Engineer: A loop serine, hemmed in by binder side chains, marks this site on an Aliivibrio HPt domain-containing protein. The binder is a nanobody, numbered sequentially rather than by an antibody scheme.

Target: MNQKLKTFNVKDFENGTSTSHSSKEAYYFKRMIVEGIEKELKEIETDGVQDTIHAIKGISSYAGLNRMHEVCMRLEHYHQVMRFKLVKEILHREYQTVVNDEQFLA

Starting nanobody: QVQLVESGGGLVQPGGSLRLSCAASGFTVSNSWMTWVRQAPGKGPEWIATIYEDGSIEYADSTKGRFTISRDNAKNTLYLQMTSLKPEDTALYYCARKEFSGYRGILRVYRGPGTQVTVSS

Backbone model:
């Protein structure tokens, strides 16, 4: 069992975006990040699941969203043997932890 | 077409100073979000400082007060003045232009090969 990952890591966000997490630029980055993930989740289709997972993984990687990134890495490996509805539920559940994280929204 | 070339690294004793340069071509430094990043062996990249189009600046906590980012728009060159250097500042230092697209959350990074800074007695 690996160490528990936080939803949002401030240092990883600052390293990925090259700005302070408390700056006005970080505010706009965080909004664009949420909109990017939300768009991917709204547009996800059975024949595009891999592309959606890759897109969300990429966003999560630079945004310090370490738990979402781990979820995406696991789904890249396992989605082909999972029901599409379950893949969507897992992604949506982690998305909710992101948009409710007070440090990310701050 | 976009190219960034860093210089000014080297070996320096603790407490010393270095000034790094980043010569840019293929784009205008003052129209971009320009950043310095460092990477020590076996570690992930670490953000140091960013200067925005309007000249405003943000520093990472680890280097705030010791490092100064600046640019010379006429020479299309970015600088990092480093003072009070410590052994933990040993790393490959590179400049980068980061371009964020909101459409699909794509972050494009253009970086140079870097310049080595080694702080050792």
């Amino acid at each position: 069992m690996n160490q528990k990952l936080k939803t949002f890591n401030v240092k990883d966000f600052e390293n990925g975006t090259s700005t302070s997490h408390s700056s006005k630029e970080a505010y706009y980055f965080k909004r664009m990040i949420v909109e990017g993930i939300e768009k991917e989740l709204k547009e996800i289709e059975t024949d595009g699941v891999q592309d959606t997972i890759h897109a969300i993984k990429g966003i999560s990687s630079y945004a310090g969203l370490n738990r979402m990134h781990e979820v995406c890495m696991r789904l890249e490996h396992y989605h082909q043997v999972m029901r599409f509805k379950l893949v969507k539920e897992i992604l949506h559940r982690e998305y909710q932890t992101v948009v409710n994280d007070e440090q990310f929204l701050a | 077409q976009v190219q960034l070339v860093e210089s000014g690294g080297g070996l320096v004793q603790p407490g010393g100073s270095l000034r790094l340069s980043c010569a840019a071509s293929g784009f205008t430094v003052s129209n971009s979000w320009m950043t310095w990043v460092r990477q020590a062996p076996g570690k992930g990249p670490e953000w140091i400082a960013t200067i925005y189009e309007d000249g405003s600046i943000e520093y990472a906590d680890s280097t705030k007060g010791r490092f100064t980012i600046s640019r010379d728009n006429a020479k299309n060159t970015l600088y990092l003045q480093m003072t009070s250097l410590k052994p933990e500042d040993t790393a490959l230092y590179y400049c980068a232009r980061k371009e964020f697209s909101g459409y699909r959350g794509i972050l494009r990074v253009y970086r140079g090969p870097g310049t080595q800074v080694t702080v050792s007695s």

Analyst: That is target Ser18, met by binder Thr35, Trp47, Thr50 and Lys98. Every structure here, and every gain, loss or lack of change, is a computed estimate rather than a measurement. Each variant is compared with the baseline, the best design so far, and only improvements carry forward.

Engineer: Binder Ser56 grazes target Glu25, binder Glu58 lies against target Ser23 near Glu25, and binder Leu107 touches target Tyr62. Suppose p.Ser56Asp, p.Glu58Asp and p.Leu107Tyr were present. Would this be a poorer binder?

Analyst: Yes, a far poorer one is predicted, with no reliable placement. Extra negative charge near target Glu25 may contribute, but the substitutions cannot be separated.

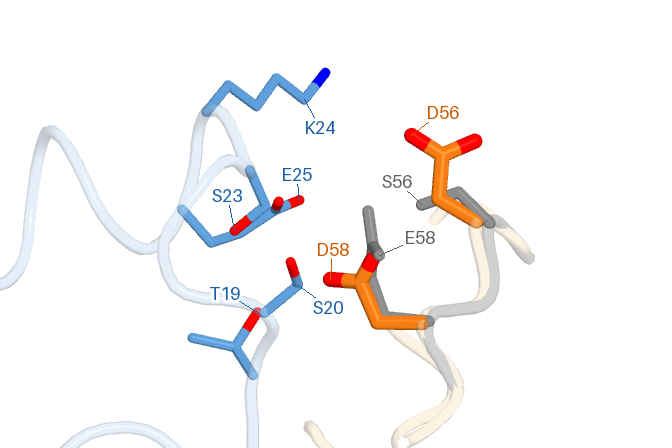
Substitutions p.Glu58Asp and p.Ser56Asp are overlaid on the earlier pose near target Ser23 and Glu25, with old side chains gray, new ones orange and target residues blue. These views use one predicted model apiece and draw its polar contacts as dashes; the text goes by what most predictions agree on, which may be fewer bonds.

Engineer: Tyr52 in CDR2 hydrogen-bonds to target Thr19 and rests against Glu25. Would p.Tyr52Arg hurt the binder's grip?

Analyst: No, it is predicted to improve it, and joins the baseline. Arginine keeps both contacts. Its positive charge probably suits target Glu25, although no salt bridge appears.

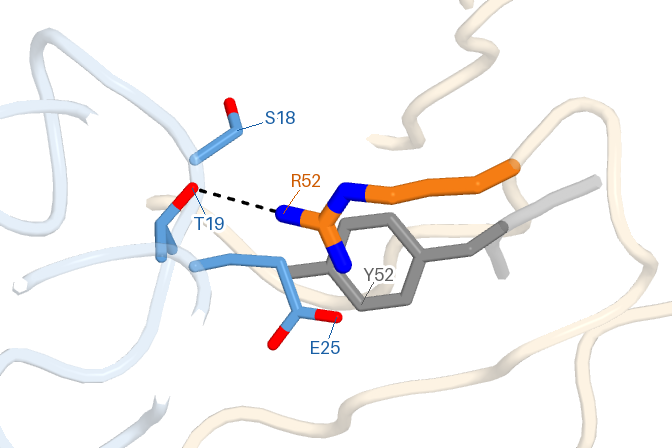
Substitution p.Tyr52Arg is shown with target Ser18, Thr19 and Glu25.

Engineer: Binder Glu58 now hydrogen-bonds to target Ser23, still close to Glu25. Does p.Glu58Gln weaken the interaction?

Analyst: No, the modelled interaction tightens, and Gln58 is kept. It hydrogen-bonds to target Ser23, Glu25 and the Ser20 backbone. The neutral amide likely replaces repulsion between acids with hydrogen bonding at the same reach.

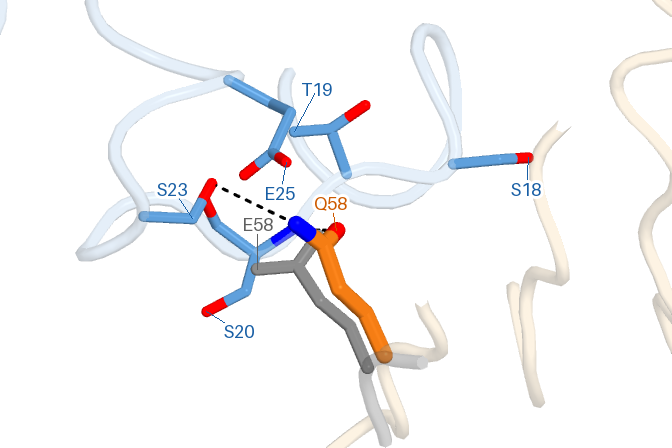
Substitution p.Glu58Gln is shown with target Ser20, Ser23 and Glu25.

Engineer: Thr35 in CDR1 sits against target Ser18. Is p.Thr35Ile a good or bad idea for binding?

Analyst: A bad idea; predicted binding drops sharply, and no dependable complex emerges. A larger side chain without a hydroxyl may fit poorly beside that serine.

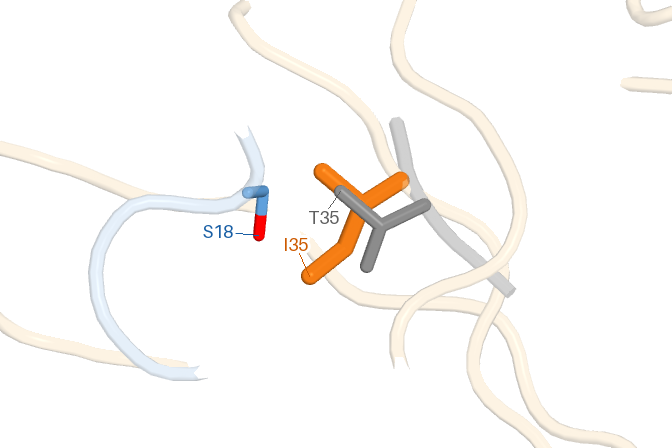
Substitution p.Thr35Ile is shown with target Ser18.

Engineer: Binder Gln58 has its hydrogen bonds to target Ser20, Ser23 and Glu25. Does p.Gln58Arg enhance affinity over the baseline?

Analyst: No, computed affinity is greatly diminished. Arginine forms a salt bridge with target Glu25 but gives up glutamine's bonds, while binder Trp47 and Thr50 lose hydrogen bonds to target Asn15 and Ser18, respectively. The charge pair apparently cannot replace that network.

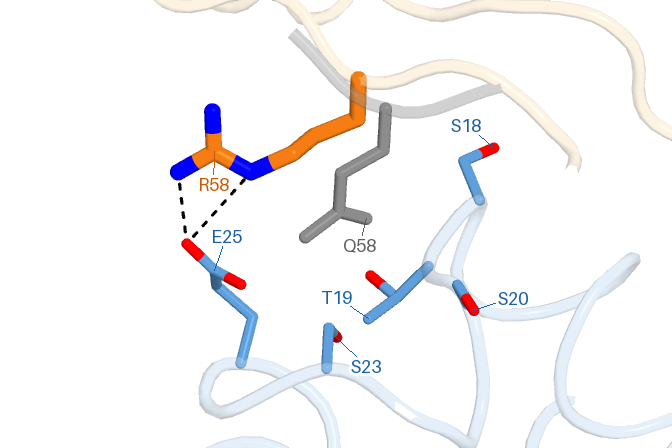
Substitution p.Gln58Arg is shown with target Ser20, Ser23 and Glu25.

Engineer: Binder Arg52 hydrogen-bonds to target Thr19 and touches Glu25. Is p.Arg52Phe expected to enhance or reduce affinity?

Analyst: It is expected to reduce it. Phenylalanine touches both residues but offers neither a hydrogen bond nor a charge, which may explain the loss.

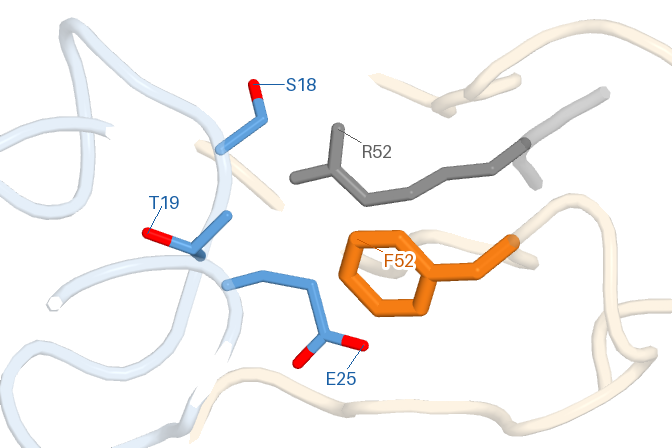
Substitution p.Arg52Phe is shown with target Thr19 and Glu25.

Engineer: Suppose p.Arg52Tyr restored the original residue beside target Thr19 and Glu25. Would the binder be poorer?

Analyst: Yes, much poorer in the prediction. Tyrosine touches target Glu25 but, unlike in the starting design, misses the Thr19 bond. Both aromatics lack arginine's charge, a plausible cause, but the contacts do not clearly explain why tyrosine fares worse.

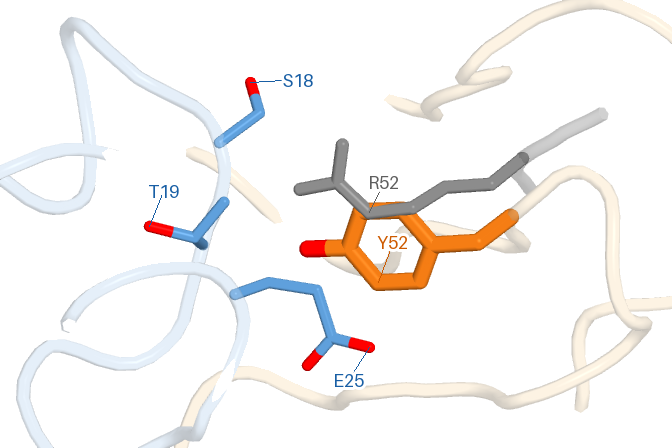
Substitution p.Arg52Tyr is shown with target Thr19 and Glu25.

Engineer: Lys98 in CDR3 hydrogen-bonds to target Ser18 and the Gly16 backbone. Would p.Lys98Arg hurt the grip?

Analyst: Yes, predicted binding weakens greatly, leaving no trustworthy placement. The charge is unchanged, so the loop probably needs lysine's compact tip rather than arginine's broad one.

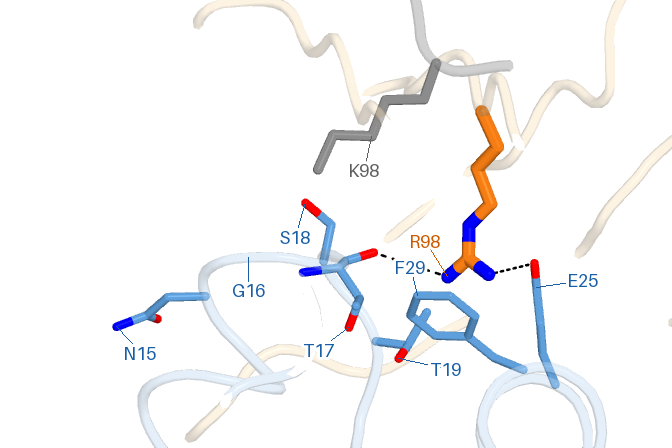
Substitution p.Lys98Arg is shown with target Asn15, Gly16 and Ser18.

Engineer: Binder Phe100 contacts target Phe29 and Met32, binder Gly102 skims that methionine, and binder Leu107 meets target Tyr62. Do p.Phe100Ser, p.Gly102Pro and p.Leu107Tyr together weaken the interaction?

Analyst: Yes, the modelled interaction weakens greatly. The binder shifts: its Ser100 has no lasting contact, Pro102 meets target Tyr62, and Tyr107 only brushes target Lys39. Binder Lys98 also loses target Ser18. Removing the hydrophobic ring may matter, but that change is not isolated.

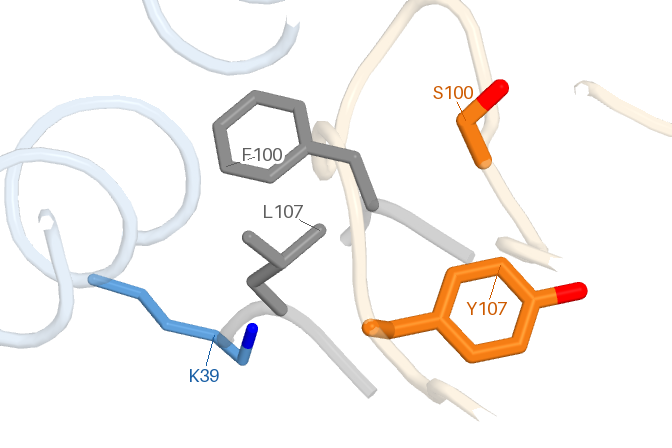
Substitutions p.Leu107Tyr and p.Phe100Ser are shown with target Lys39, the old binder overlaid on the new pose.

Engineer: Arg104 in CDR3 lies along target Lys39 and forms a salt bridge with Glu40. Is p.Arg104Ala a good or bad idea?

Analyst: A bad idea; computed binding falls steeply. Alanine merely grazes target Ile59 and Tyr62. Losing the salt bridge and the long chain's packing is the likely cost.

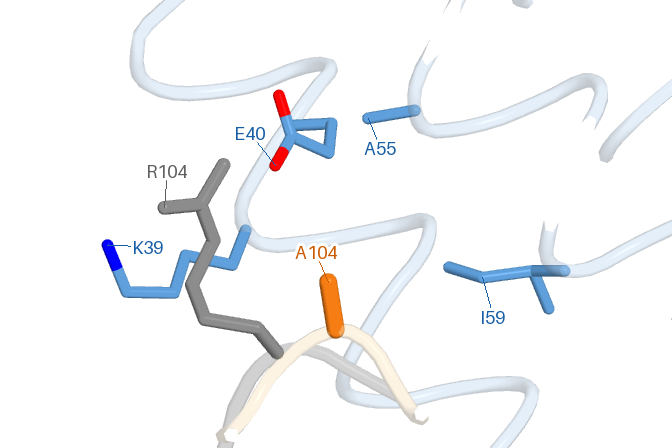
Substitution p.Arg104Ala is shown with target Lys39, Glu40 and Ile59.

Engineer: Trp33 in CDR1 leans on target Phe29. Does p.Trp33Leu enhance affinity over the baseline?

Analyst: No, predicted affinity is much diminished. Leucine holds no consistent contact, probably because it lacks the indole's reach and flat surface.

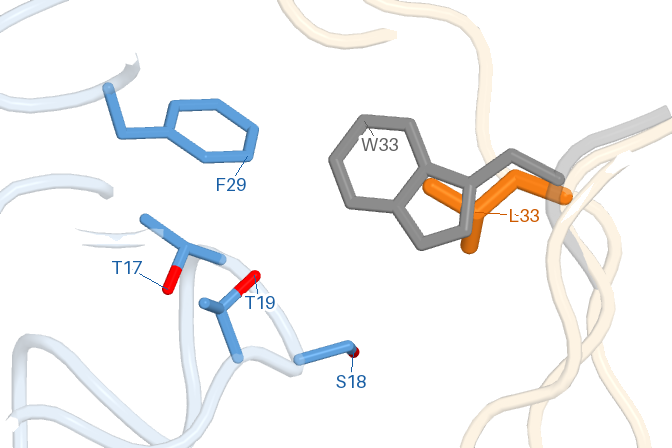
Substitution p.Trp33Leu is shown with target Ser18, Thr19 and Phe29.

Engineer: In CDR2, Arg52 bonds to target Thr19, Ile57 has no stable contact, and Gln58 bonds to target Ser20, Ser23 and Glu25. Are p.Arg52Phe, p.Ile57Thr and p.Gln58Ser together expected to enhance or reduce affinity?

Analyst: They are expected to reduce it. Binder Phe52 touches target Thr19 and Glu25 without bonding, binder Thr57 stays uninvolved, and binder Ser58 keeps only the bond to the target's Ser20 backbone. Lost hydrogen bonds are a plausible cause, though contacts elsewhere also change.

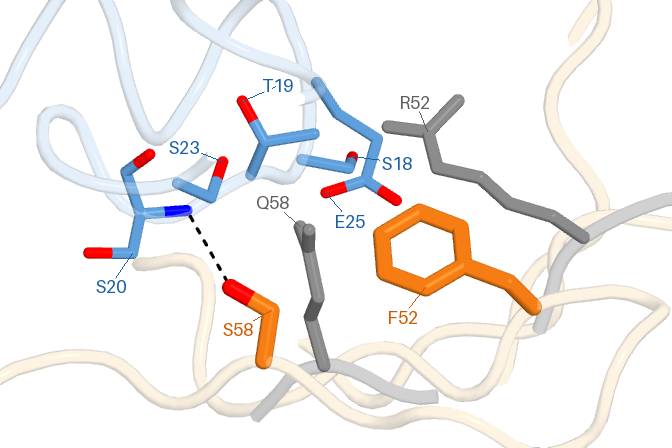
Substitutions p.Gln58Ser and p.Arg52Phe are shown with target Thr19, Ser20, Ser23 and Glu25.

Engineer: Binder Thr50 bonds to the target's Ser18 backbone, Arg52 to target Thr19, and Arg104 pairs with target Glu40. Suppose p.Thr50Leu, p.Arg52Tyr and p.Arg104Tyr were present. Would the binder be poorer?

Analyst: Yes, far poorer by prediction, with no credible arrangement. Each removes a polar group that engages the target, and p.Arg52Tyr is unfavorable even alone, so the others' shares are unknown.

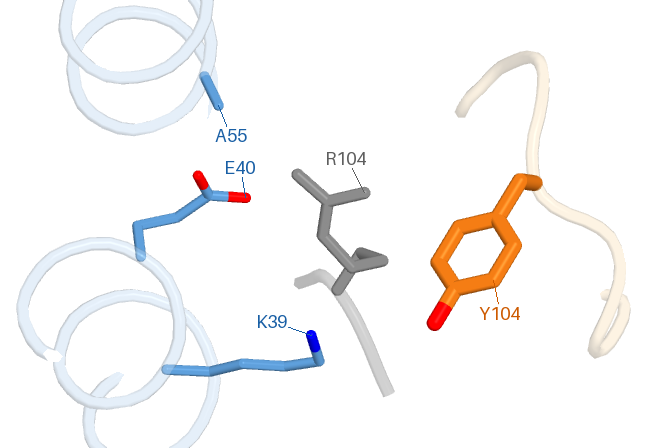
Substitution p.Arg104Tyr is overlaid on the earlier pose near target Lys39 and Glu40.

Engineer: Binder Thr50 and Lys98 both hold target Ser18, while binder Gly102 skims target Met32. Would p.Thr50Ala, p.Lys98Thr and p.Gly102Tyr hurt the grip?

Analyst: Yes, modelled binding weakens severely, and the binder cannot be placed reliably. Shortening side chains that hold the loop may be responsible, though tyrosine's bulk could contribute.

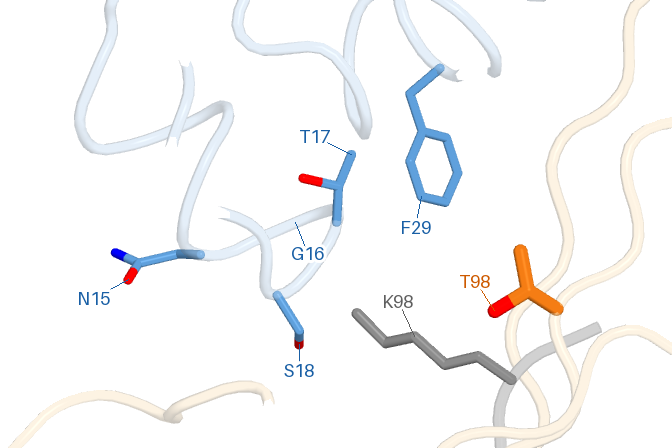
Substitution p.Lys98Thr is shown with target Gly16, Thr17 and Ser18.

Engineer: In CDR3, Gly102 skims target Met32, Tyr103 touches and hydrogen-bonds to target Lys39, and the Gly105 backbone bonds to target Tyr62. Do p.Gly102Pro, p.Tyr103Asp and p.Gly105Ala weaken the interaction?

Analyst: No, the predicted interaction tightens greatly, and all three enter the baseline. Proline settles against target Met32, aspartate forms a salt bridge with target Lys39, and alanine adds contact with target Ile59 while keeping the backbone bond. Replacing glycines may also stiffen the loop, but no single substitution can take the credit.

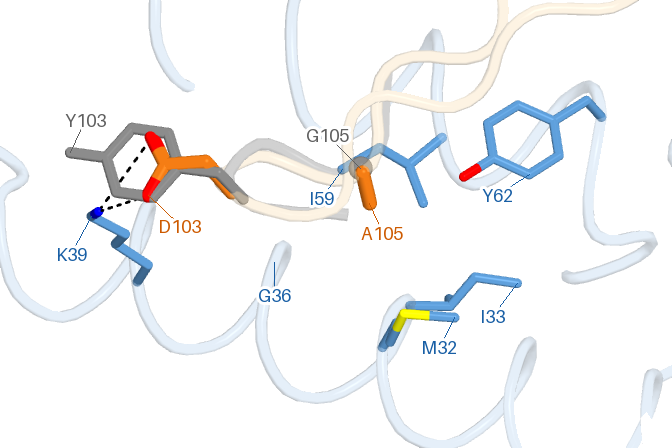
Substitutions p.Gly105Ala and p.Tyr103Asp are shown with target Met32, Lys39, Ile59 and Tyr62.

Engineer: Binder Lys98 still bonds to target Gly16 and Ser18. Is p.Lys98Thr alone a good or bad idea?

Analyst: A bad idea; predicted binding drops heavily, with no convincing complex. Threonine is probably too short to make lysine's bonds.

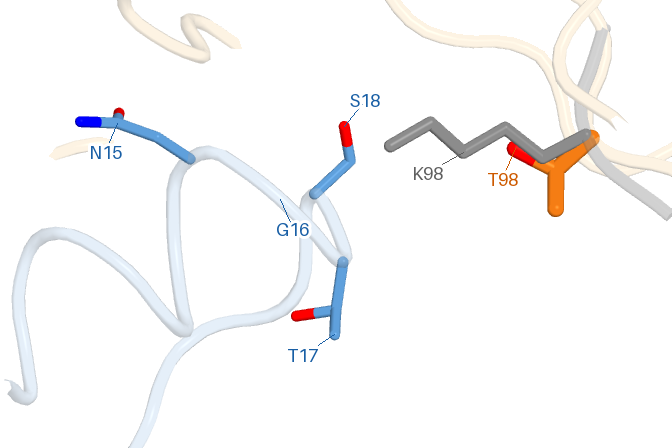
Substitution p.Lys98Thr is overlaid on the earlier pose near target Gly16 and Ser18.

Engineer: Binder Thr50 and Lys98 hold the target's Ser18, and binder Asp103 pairs with target Lys39. Does combining p.Thr50His, p.Lys98Thr and p.Asp103Thr enhance affinity over the baseline?

Analyst: No, computed affinity is greatly diminished, and the placement is uncertain. Losing the lysine could suffice, so this says little about the other substitutions.

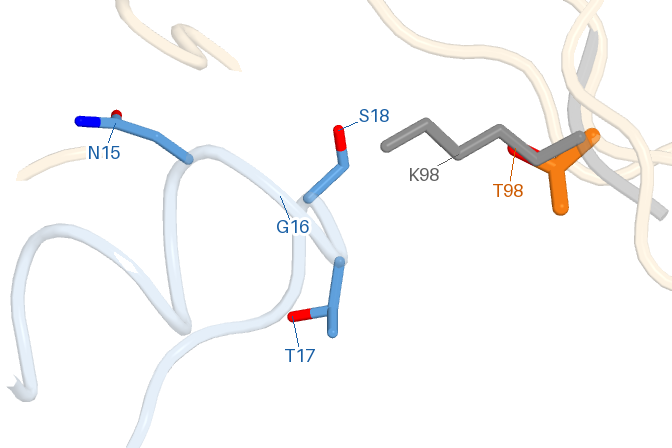
Substitution p.Lys98Thr is overlaid on the earlier pose near target Asn15, Gly16 and Ser18.

Engineer: Which design comes out best?

Analyst: The one carrying p.Tyr52Arg, p.Glu58Gln, p.Gly102Pro, p.Tyr103Asp and p.Gly105Ala. It is predicted to bind far better than the start, with a confidently modelled interface.

Final nanobody: QVQLVESGGGLVQPGGSLRLSCAASGFTVSNSWMTWVRQAPGKGPEWIATIREDGSIQYADSTKGRFTISRDNAKNTLYLQMTSLKPEDTALYYCARKEFSPDRAILRVYRGPGTQVTVSS

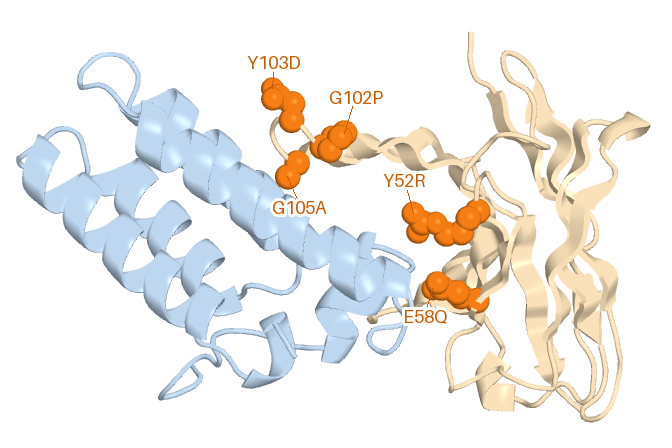
The final complex shows the target in pale blue and the binder in pale orange, with side chains that differ from the start as orange spheres.

Engineer: What does this target want from a binder?

Analyst: Around target Ser18, the predictions favor a close polar fit from binder Lys98 and Thr35. Binder Trp47 and Thr50 also hold that loop, though neither is varied alone. Near target Glu25, they favor positive charge at binder position 52 and a neutral amide at 58. Target Phe29 appears to want the large ring of binder Trp33, and possibly that of Phe100.

In CDR3, they favor Arg104, which in the final design pairs with target Glu40 and Glu43 despite the like charge of nearby Lys39. They also favor binder Pro102, Asp103 and Ala105 as a set, with compact nonpolar side chains against target Met32 and Ile59 and an acid facing target Lys39.

On the binder, the predictions argue against replacing Lys98, even with arginine, enlarging Thr35, shrinking Trp33 or Arg104, putting an aromatic at 52, or placing either charge at 58.